# Antibody recognition of a Brumimicrobium GIY-YIG protein

The target was a GIY-YIG nuclease family protein from Brumimicrobium, or possibly one domain of it. The site joined its two terminal loops with a helix and a nearby strand. All structures and outcomes here were model predictions, untested by experiment.

Target sequence: MKTTKLYFTYMLSNYSNKLLYVGSSSNLSQRVHRHKIGYFEGHTKKYNINRLIYFETYTSIDEAIKREQQIKSYNRSKKNKLINKVNPQWRELEAPLNNF

Starting antibody Fv: VH: EVQLQQSGPELVQPGASVKISCKTSGYDLTFLEFHWVKQSHGKSLEWIGGILPRIDKTSYKQSFKDKATLTVDKSSSTAYMELNSLTSEDSAVYYCATFRQKYWGQGTLVTVSA VL: DILLTQSPAILSVSPGERVSFSCRASQSIDVNLHWFQQRINGSPRLLIEYASYLASGIPSRFSGSGSGTDFTLTINSVESEDIADYYCQQRLNLPVTFGSGTKLEIK

A model of the two together, with the target as the first chain:
Amino acid sequence: MKTTKLYFTYMLSNYSNKLLYVGSSSNLSQRVHRHKIGYFEGHTKKYNINRLIYFETYTSIDEAIKREQQIKSYNRSKKNKLINKVNPQWRELEAPLNNF
Amino acid sequence: EVQLQQSGPELVQPGASVKISCKTSGYDLTFLEFHWVKQSHGKSLEWIGGILPRIDKTSYKQSFKDKATLTVDKSSSTAYMELNSLTSEDSAVYYCATFRQKYWGQGTLVTVSA
Amino acid sequence: DILLTQSPAILSVSPGERVSFSCRASQSIDVNLHWFQQRINGSPRLLIEYASYLASGIPSRFSGSGSGTDFTLTINSVESEDIADYYCQQRLNLPVTFGSGTKLEIK
């Protein structure tokens, strides 16, 4: 069976949407689950930054990583513009499957 | 809350085709990933395939590759599965599902008469 | 393809009893095993994600455990509304596969 491995660039927020985290993953659904249960130590656990509010899908890991780096360099206004264009209500999203 | 409403039951003759619809509400279809699952009477669940509209990608289980065709219509927020060359072995309930199969339609009964 | 083997095919228990459902994967899937309930004439309903995490709205009498190849769904105290078929699923590798199911009956 032929499938395409998918890669993701994503943003998480805390409950109030005041804090954002930018990342990339080859298994976004498990990555978000792990954020939800506090699997990772550090800033996102400390501040409960675990709501998936934005993602982009790629078939190349390099493209996902480059996009992650690019979005990390954006100021908050520019990150907000990305989110507002496709998820203006900032509702929590469900992650797609990582193989297709 | 995502809701999936499937088209009604189908009674068809062998050799015919049927196109099952799965209309979504409560979410932008371009952020959804649609999966189709077959359940023959008294049997387990069998994954048919899935479609990811955002990157125009479709994937099929090998046994369904020549049987099923998955499409989406963004303007009507509807996913479709077409089954061709129907036989009695295709008689089953068919489900659409999305978001790692958390949200499921109510199912569509397809009966292929002898 | 990743084969999921469920056992037993049928569990028959009395109300209030503890019951466990088994699912074994043909290769390691880490914690990528999910459990569904399907009542008669109903659609599948997600119970457990990632082996052990209850889906939203699922009663706390349901729990899951396991990793690698061996997984267990447990109902701590069975209620009459739990009469259903129970399926395990993996979606780590395509094709997505389901176990053959375990039917829960109440004596």
């Amino acid at each position: 069976m032929k499938t395409t491995k998918l890669y993701f660039t994503y943003m998480l927020s805390n409950y109030s949407n005041k804090l954002l985290y930018v990342g990339s993953s080859s298994n976004l659904s498990q990555r978000v689950h792990r954020h939800k249960i506090g699997y990772f130590e550090g800033h996102t656990k400390k501040y409960n930054i675990n709501r998936l509010i934005y993602f982009e899908t790629y078939t190349s890991i390099d493209e996902a990583i480059k996009r992650e780096q690019q979005i990390k360099s954006y100021n908050r206004s520019k990150k907000n513009k990305l989110i507002n264009k496709v998820n203006p209500q900032w509702r929590e999203l469900e992650a797609p499957l990582n193989n297709f | 809350e995502v809701q999936l409403q499937q088209s009604g039951p189908e009674l068809v003759q062998p050799g015919a085709s049927v196109k099952i619809s799965c209309k979504t509400s409560g979410y932008d279809l371009t952020f959804l990933e649609f999966h189709w699952v077959k359940q023959s009477h008294g049997k387990s669940l069998e994954w048919i395939g899935g479609i990811l509209p955002r990157i125009d990608k479709t994937s099929y289980k090998q046994s369904f590759k020549d049987k099923a065709t998955l499409t989406v219509d963004k303007s009507s927020s509807t996913a479709y599965m077409e089954l061709n060359s129907l036989t009695s072995e295709d008689s089953a309930v068919y489900y659409c599902a999305t978001f790692r199969q958390k949200y499921w339609g109510q199912g569509t009964l397809v009966t292929v008469s002898a | 393809d990743i084969l999921l083997t469920q056992s037993p095919a049928i569990l028959s228990v009395s109300p209030g009893e503890r019951v466990s459902f088994s699912c074994r994967a043909s290769q390691s899937i880490d914690v990528n095993l999910h459990w569904f309930q399907q009542r008669i004439n109903g659609s599948p309903r997600l119970l457990i994600e990632y082996a052990s995490y209850l889906a939203s709205g699922i009663p706390s009498r349901f729990s899951g455990s396991g990793s690698g190849t061996d997984f267990t769904l447990t109902i701590n105290s069975v209620e009459s509304e739990d009469i259903a078929d129970y399926y395990c699923q993996q979606r780590l590798n395509l094709p997505v596969t389901f176990g053959s199911g375990t039917k829960l009956e109440i004596k």

Numbering runs sequentially along each chain. H: and L: mark the antibody's heavy and light chains, and unprefixed residues belong to the target. Each variant was built on and compared with the baseline, the best design up to that point.

## Heavy-chain loops and the target's termini

H:K57D replaced a CDR-H2 lysine that hydrogen-bonded to T4 and lay against F100. The change greatly reduced predicted binding, and no reliable pose emerged. A short, acidic side chain was probably a poor substitute for lysine's long reach across the aromatic ring.

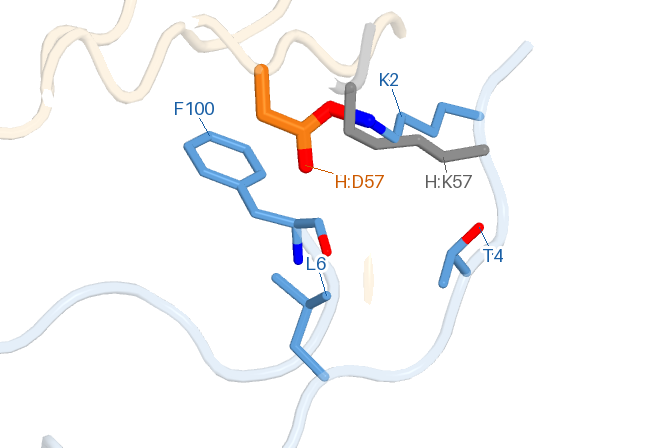
H:K57D near T4 and F100, with the old side chain gray, the new one orange and target residues blue. Dashes in these pictures mark polar contacts in a single prediction; only those that persist from model to model count as bonds in the text.

The next variant combined H:E33T, H:K57R and L:Y53T. The glutamate had touched P96, L97 and F100 and bonded to the L97 backbone, while the tyrosine had covered H33 and I37. Binding was predicted to be neither stronger nor weaker. H:T33 retained only F100, H:R57 bonded to the F100 backbone instead of T4, and L:T53 bonded to H33. New hydrogen bonds may have offset lost packing.

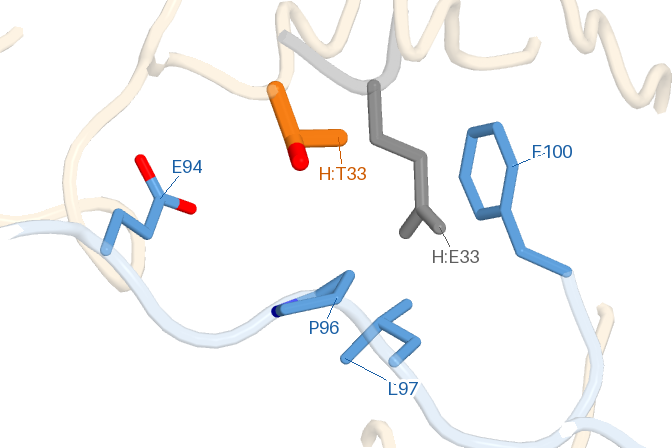
H:E33T beside E94, P96, L97 and F100.

H:Q101F altered a CDR-H3 residue with no stable target contact. It yielded a binder predicted to grip more firmly and became the baseline. The phenylalanine made no stable contact either, but H:T98 and the H:E33 backbone gained hydrogen bonds to E94. An indirect adjustment of the loop seemed plausible, although it also brought the like charges of H:E33 and E94 close together.

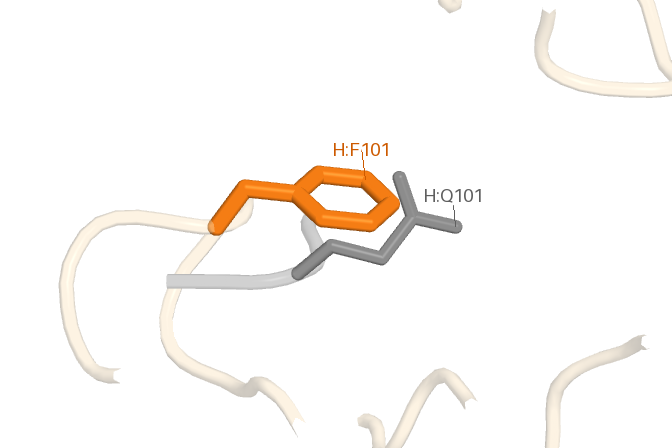
H:Q101F, with no target residue near enough to be drawn.

H:E33F removed that CDR-H1 glutamate, which still contacted P96, L97 and F100. This variant reduced modelled binding. The ring touched all three residues and E94, but the bond to the L97 backbone disappeared, as did neighbouring contacts with V86, F100 and L6. Because the threonine variant had tolerated losing that bond, the ring's bulk may have mattered more.

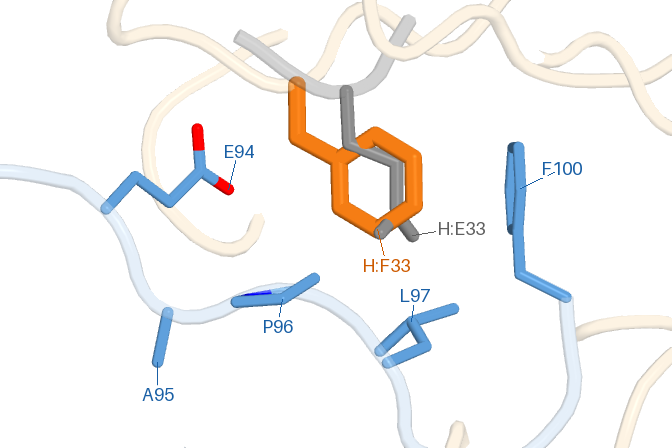
H:E33F against E94, P96, L97 and F100.

H:L52M, H:K57R and L:V31N were introduced together. The leucine had rested on P96 and F100, the lysine had bonded to T4 and the F100 backbone, and the valine had grazed Q30. Binding was expected to weaken. Methionine kept only P96, arginine lost T4, and asparagine remained marginal, while H:W47 left M1. Looser contact with the two termini offered a possible explanation, without singling out one change.

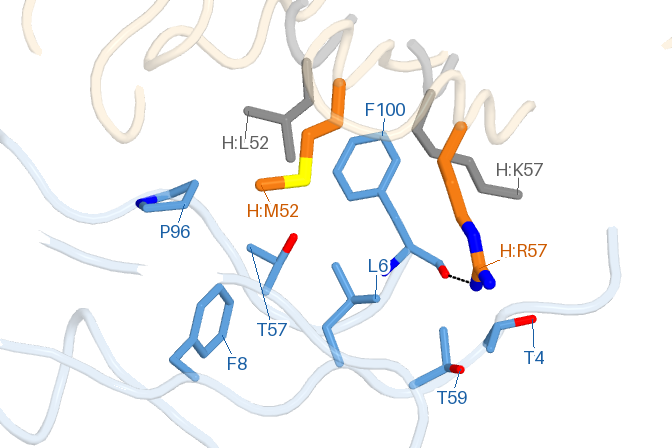
H:L52M and H:K57R near T4, P96 and F100.

Another variant joined H:G26A, H:E33F and L:L92F. Besides the glutamate's contacts, it involved backbone hydrogen bonds from the glycine to R91 and from the leucine to N99. The resulting binder was computed to hold less firmly. Both bonds vanished, and L:F92 only brushed the target. H:E33F had been unfavourable alone, so the cost of the other changes remained uncertain.

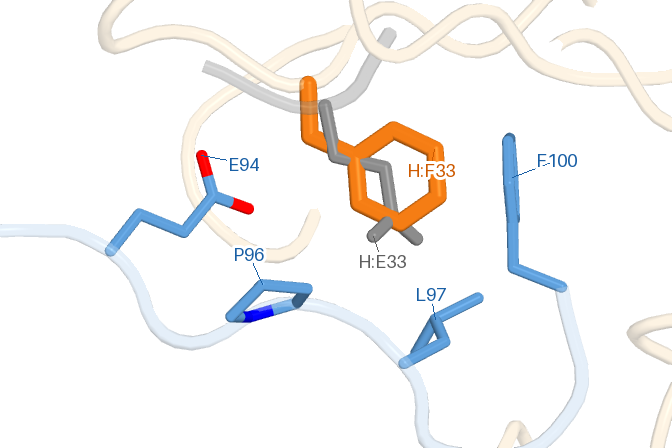
H:E33F beside E94, P96, L97 and F100.

H:L52M was then tested alone, replacing the leucine on P96 and F100. It did essentially nothing to predicted binding. Methionine preserved both contacts, although H:I55 lost L6. One medium-sized hydrophobic side chain apparently served as well as the other.

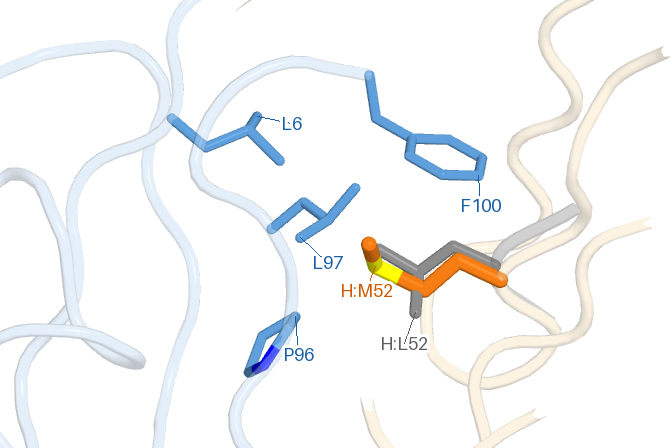
H:L52M near L6, P96, L97 and F100.

## The helix and the C-terminal loop

H:L52V shortened the same leucine, alongside L:N32Y and L:Y50F. The asparagine had skimmed N27 and Q30, whereas the tyrosine had hydrogen-bonded to S29 and Q30 and rested on Q30 and H33. The expected effect on binding was negligible. Valine retained only F100, and L:F50 touched S29 and H33 without hydrogen bonds. L:Y32 packed against and bonded to Q30, perhaps compensating for the missing hydroxyl.

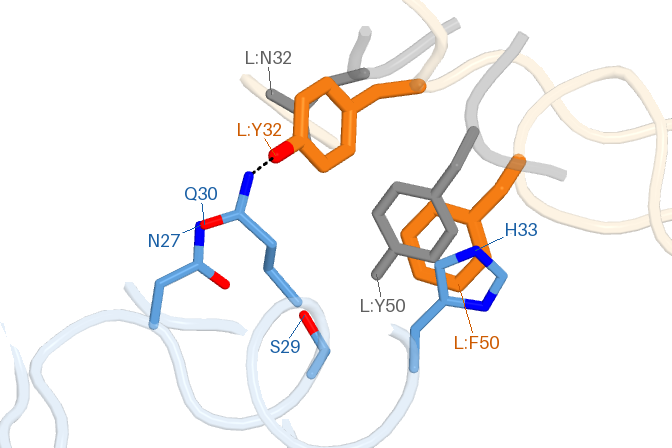
L:Y50F and L:N32Y facing N27, S29, Q30 and H33.

H:L52M and L:V31N returned with H:F99P. The leucine had touched P96 and F100, the valine had grazed Q30, and the phenylalanine had contacted L93 and E94, bonding to the latter through its backbone. This binder was predicted to grip more firmly, and all three changes were carried forward. H:M52 now reached L6, L97 and F100, while L:N31 stayed peripheral. H:P99 and H:K102 packed against E94, which no longer lay close to the charge of H:E33. Proline may have stiffened CDR-H3 favourably, since the other two changes had not helped alongside H:K57R, but it was never tested alone.

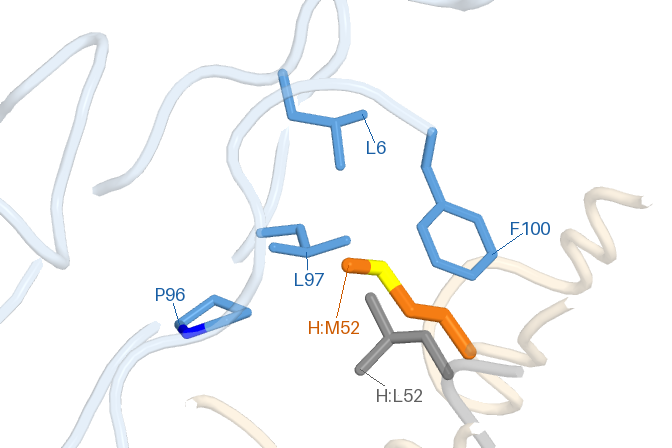
H:L52M among L6, P96, L97 and F100.

## The surroundings of F100 and E94

H:S59T replaced a serine that touched F100 and bonded to its backbone. The variant left modelled binding about the same. Threonine kept both interactions, suggesting that the hydroxyl sufficed and the extra methyl added little.

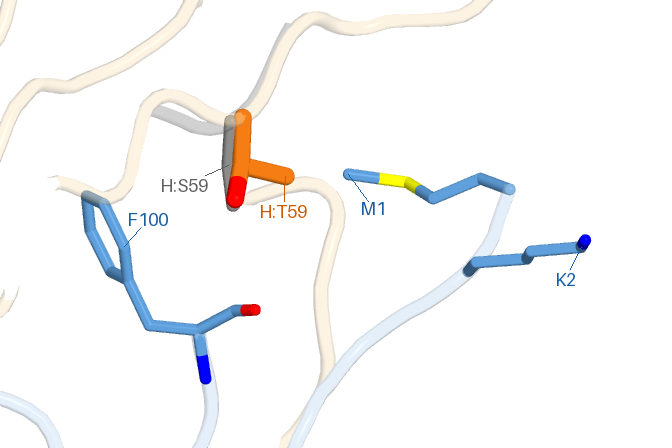
H:S59T near M1, K2 and F100.

H:Y27W, H:L29Y and H:P99L enlarged three residues. The tyrosine had lain against R91 and L93, the leucine had lacked steady contacts, and the proline had touched E94. The predicted effect was weaker binding. Tryptophan added E94, H:Y29 stayed out of contact, and H:L99 still touched E94. However, H:K102 lost E94 and H:F31 lost Y54. Added bulk or the loss of proline's rigidity may have shifted the loops.

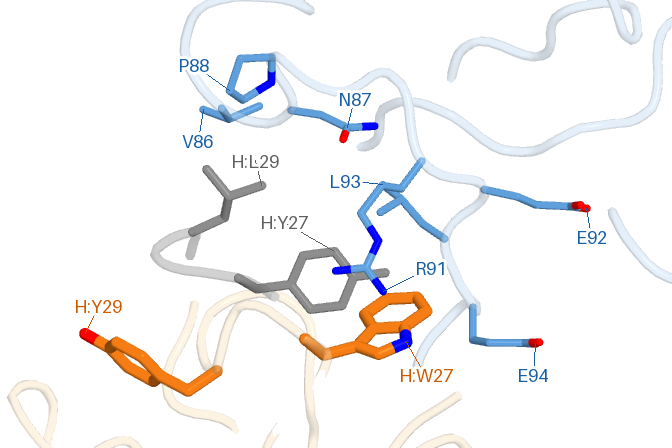
H:Y27W and H:L29Y near R91, L93 and E94.

H:G50D added a side chain where glycine had only just reached F100. It yielded a binder predicted to hold far less firmly, with no dependable pose. A carboxylate probably crowded the space beside F100 and would have been costly to bury.

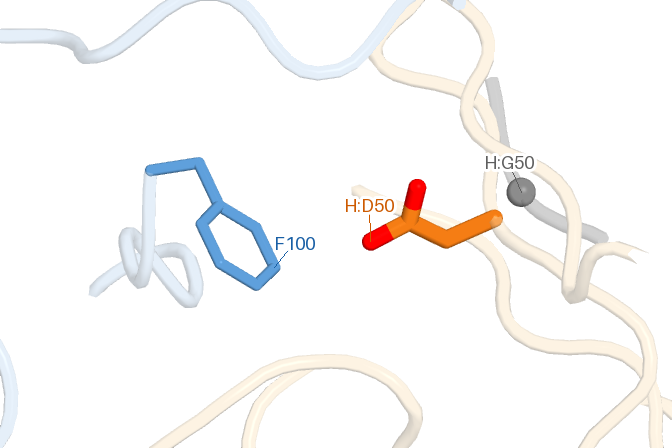
H:G50D beside F100.

## CDR-H3 and the CDR-L2 edge

H:I55F, H:Y103A and L:Y53R came together. The isoleucine had packed against L6 and T57, H:Y103 had grazed E94, and L:Y53 had covered H33 and I37. The variant sharply reduced computed binding. H:F55 exchanged L6 for the target's F55, alanine made no steady contact, and arginine exchanged I37 for K36. H:M52 also lost L6, and H:K57 lost T4. Disrupted packing and repulsion between L:R53 and K36 were plausible causes, but could not be separated.

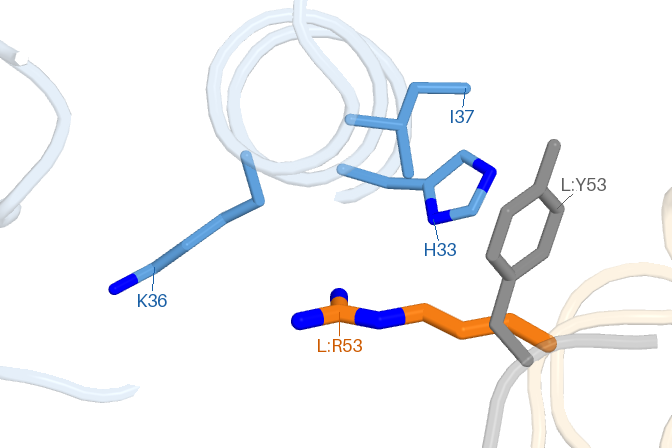
L:Y53R facing H33, K36 and I37.

H:P99R replaced the proline against E94. Binding was expected to become much weaker. Arginine touched E94 but formed no salt bridge, and the other contacts changed too little to explain the drop. As with leucine here, losing proline's backbone constraint may have contributed.

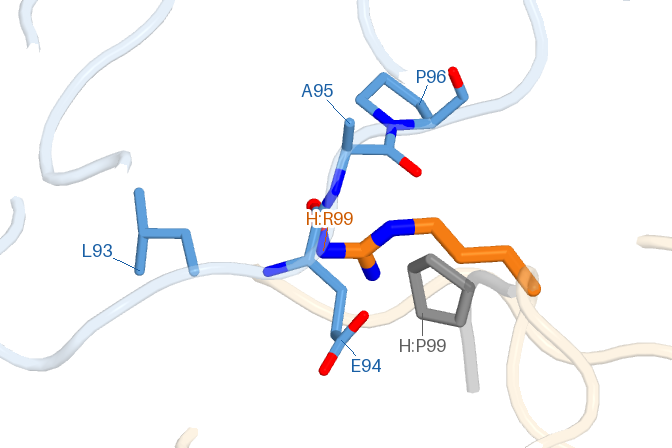
H:P99R beside L93, E94, A95 and P96.

L:A55Q changed a CDR-L2 alanine that had no lasting target contact. The binder was predicted to grip more firmly, and the change was kept. Glutamine also stayed off the target, but nearby L:Y53 gained K36, while H:F31 lost Y54. Any benefit was probably indirect, through the position of the loop.

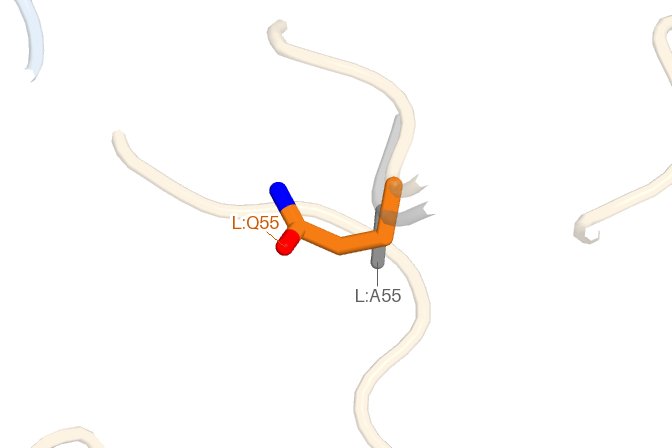
L:A55Q, with no target residue close enough to be shown.

## The interface as a whole

The best design carried H:L52M, H:F99P, H:Q101F, L:V31N and L:A55Q. It was predicted to bind far better than the starting antibody, with a confidently modelled interface.

Its sequences were: VH: EVQLQQSGPELVQPGASVKISCKTSGYDLTFLEFHWVKQSHGKSLEWIGGIMPRIDKTSYKQSFKDKATLTVDKSSSTAYMELNSLTSEDSAVYYCATPRFKYWGQGTLVTVSA VL: DILLTQSPAILSVSPGERVSFSCRASQSIDNNLHWFQQRINGSPRLLIEYASYLQSGIPSRFSGSGSGTDFTLTINSVESEDIADYYCQQRLNLPVTFGSGTKLEIK

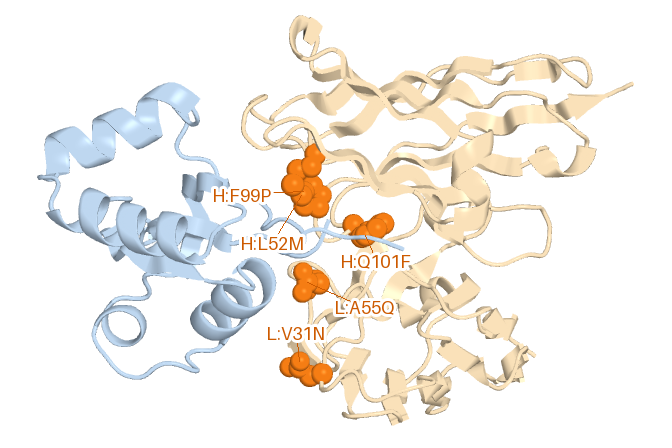
The final complex, with the target pale blue, the binder pale orange and side chains differing from the start as orange spheres.

The predictions favoured a close fit around the C-terminal loop. F100 was best served by a medium hydrophobic residue at H:52, a long basic one at H:57, a small hydroxyl at H:59 and glycine at H:50. H:E33 and H:H35 met the P96–L97 segment, while H:P99, H:K102, H:Y103 and a salt bridge from H:R100 engaged E94. H:I55 covered L6 and T57, and L:L94 and H:W47 covered M1. Along the helix, tyrosines at L:50 and L:53 supplied packing and hydrogen bonding, although both could be replaced in some combinations. Away from direct contact, the models preferred phenylalanine at H:101 and glutamine at L:55.

The predictions argued against aspartate at H:50 or H:57, phenylalanine at H:33 and arginine at H:99. More tentatively, they disfavoured extra bulk in CDR-H1 or at H:55, and a positive charge facing K36.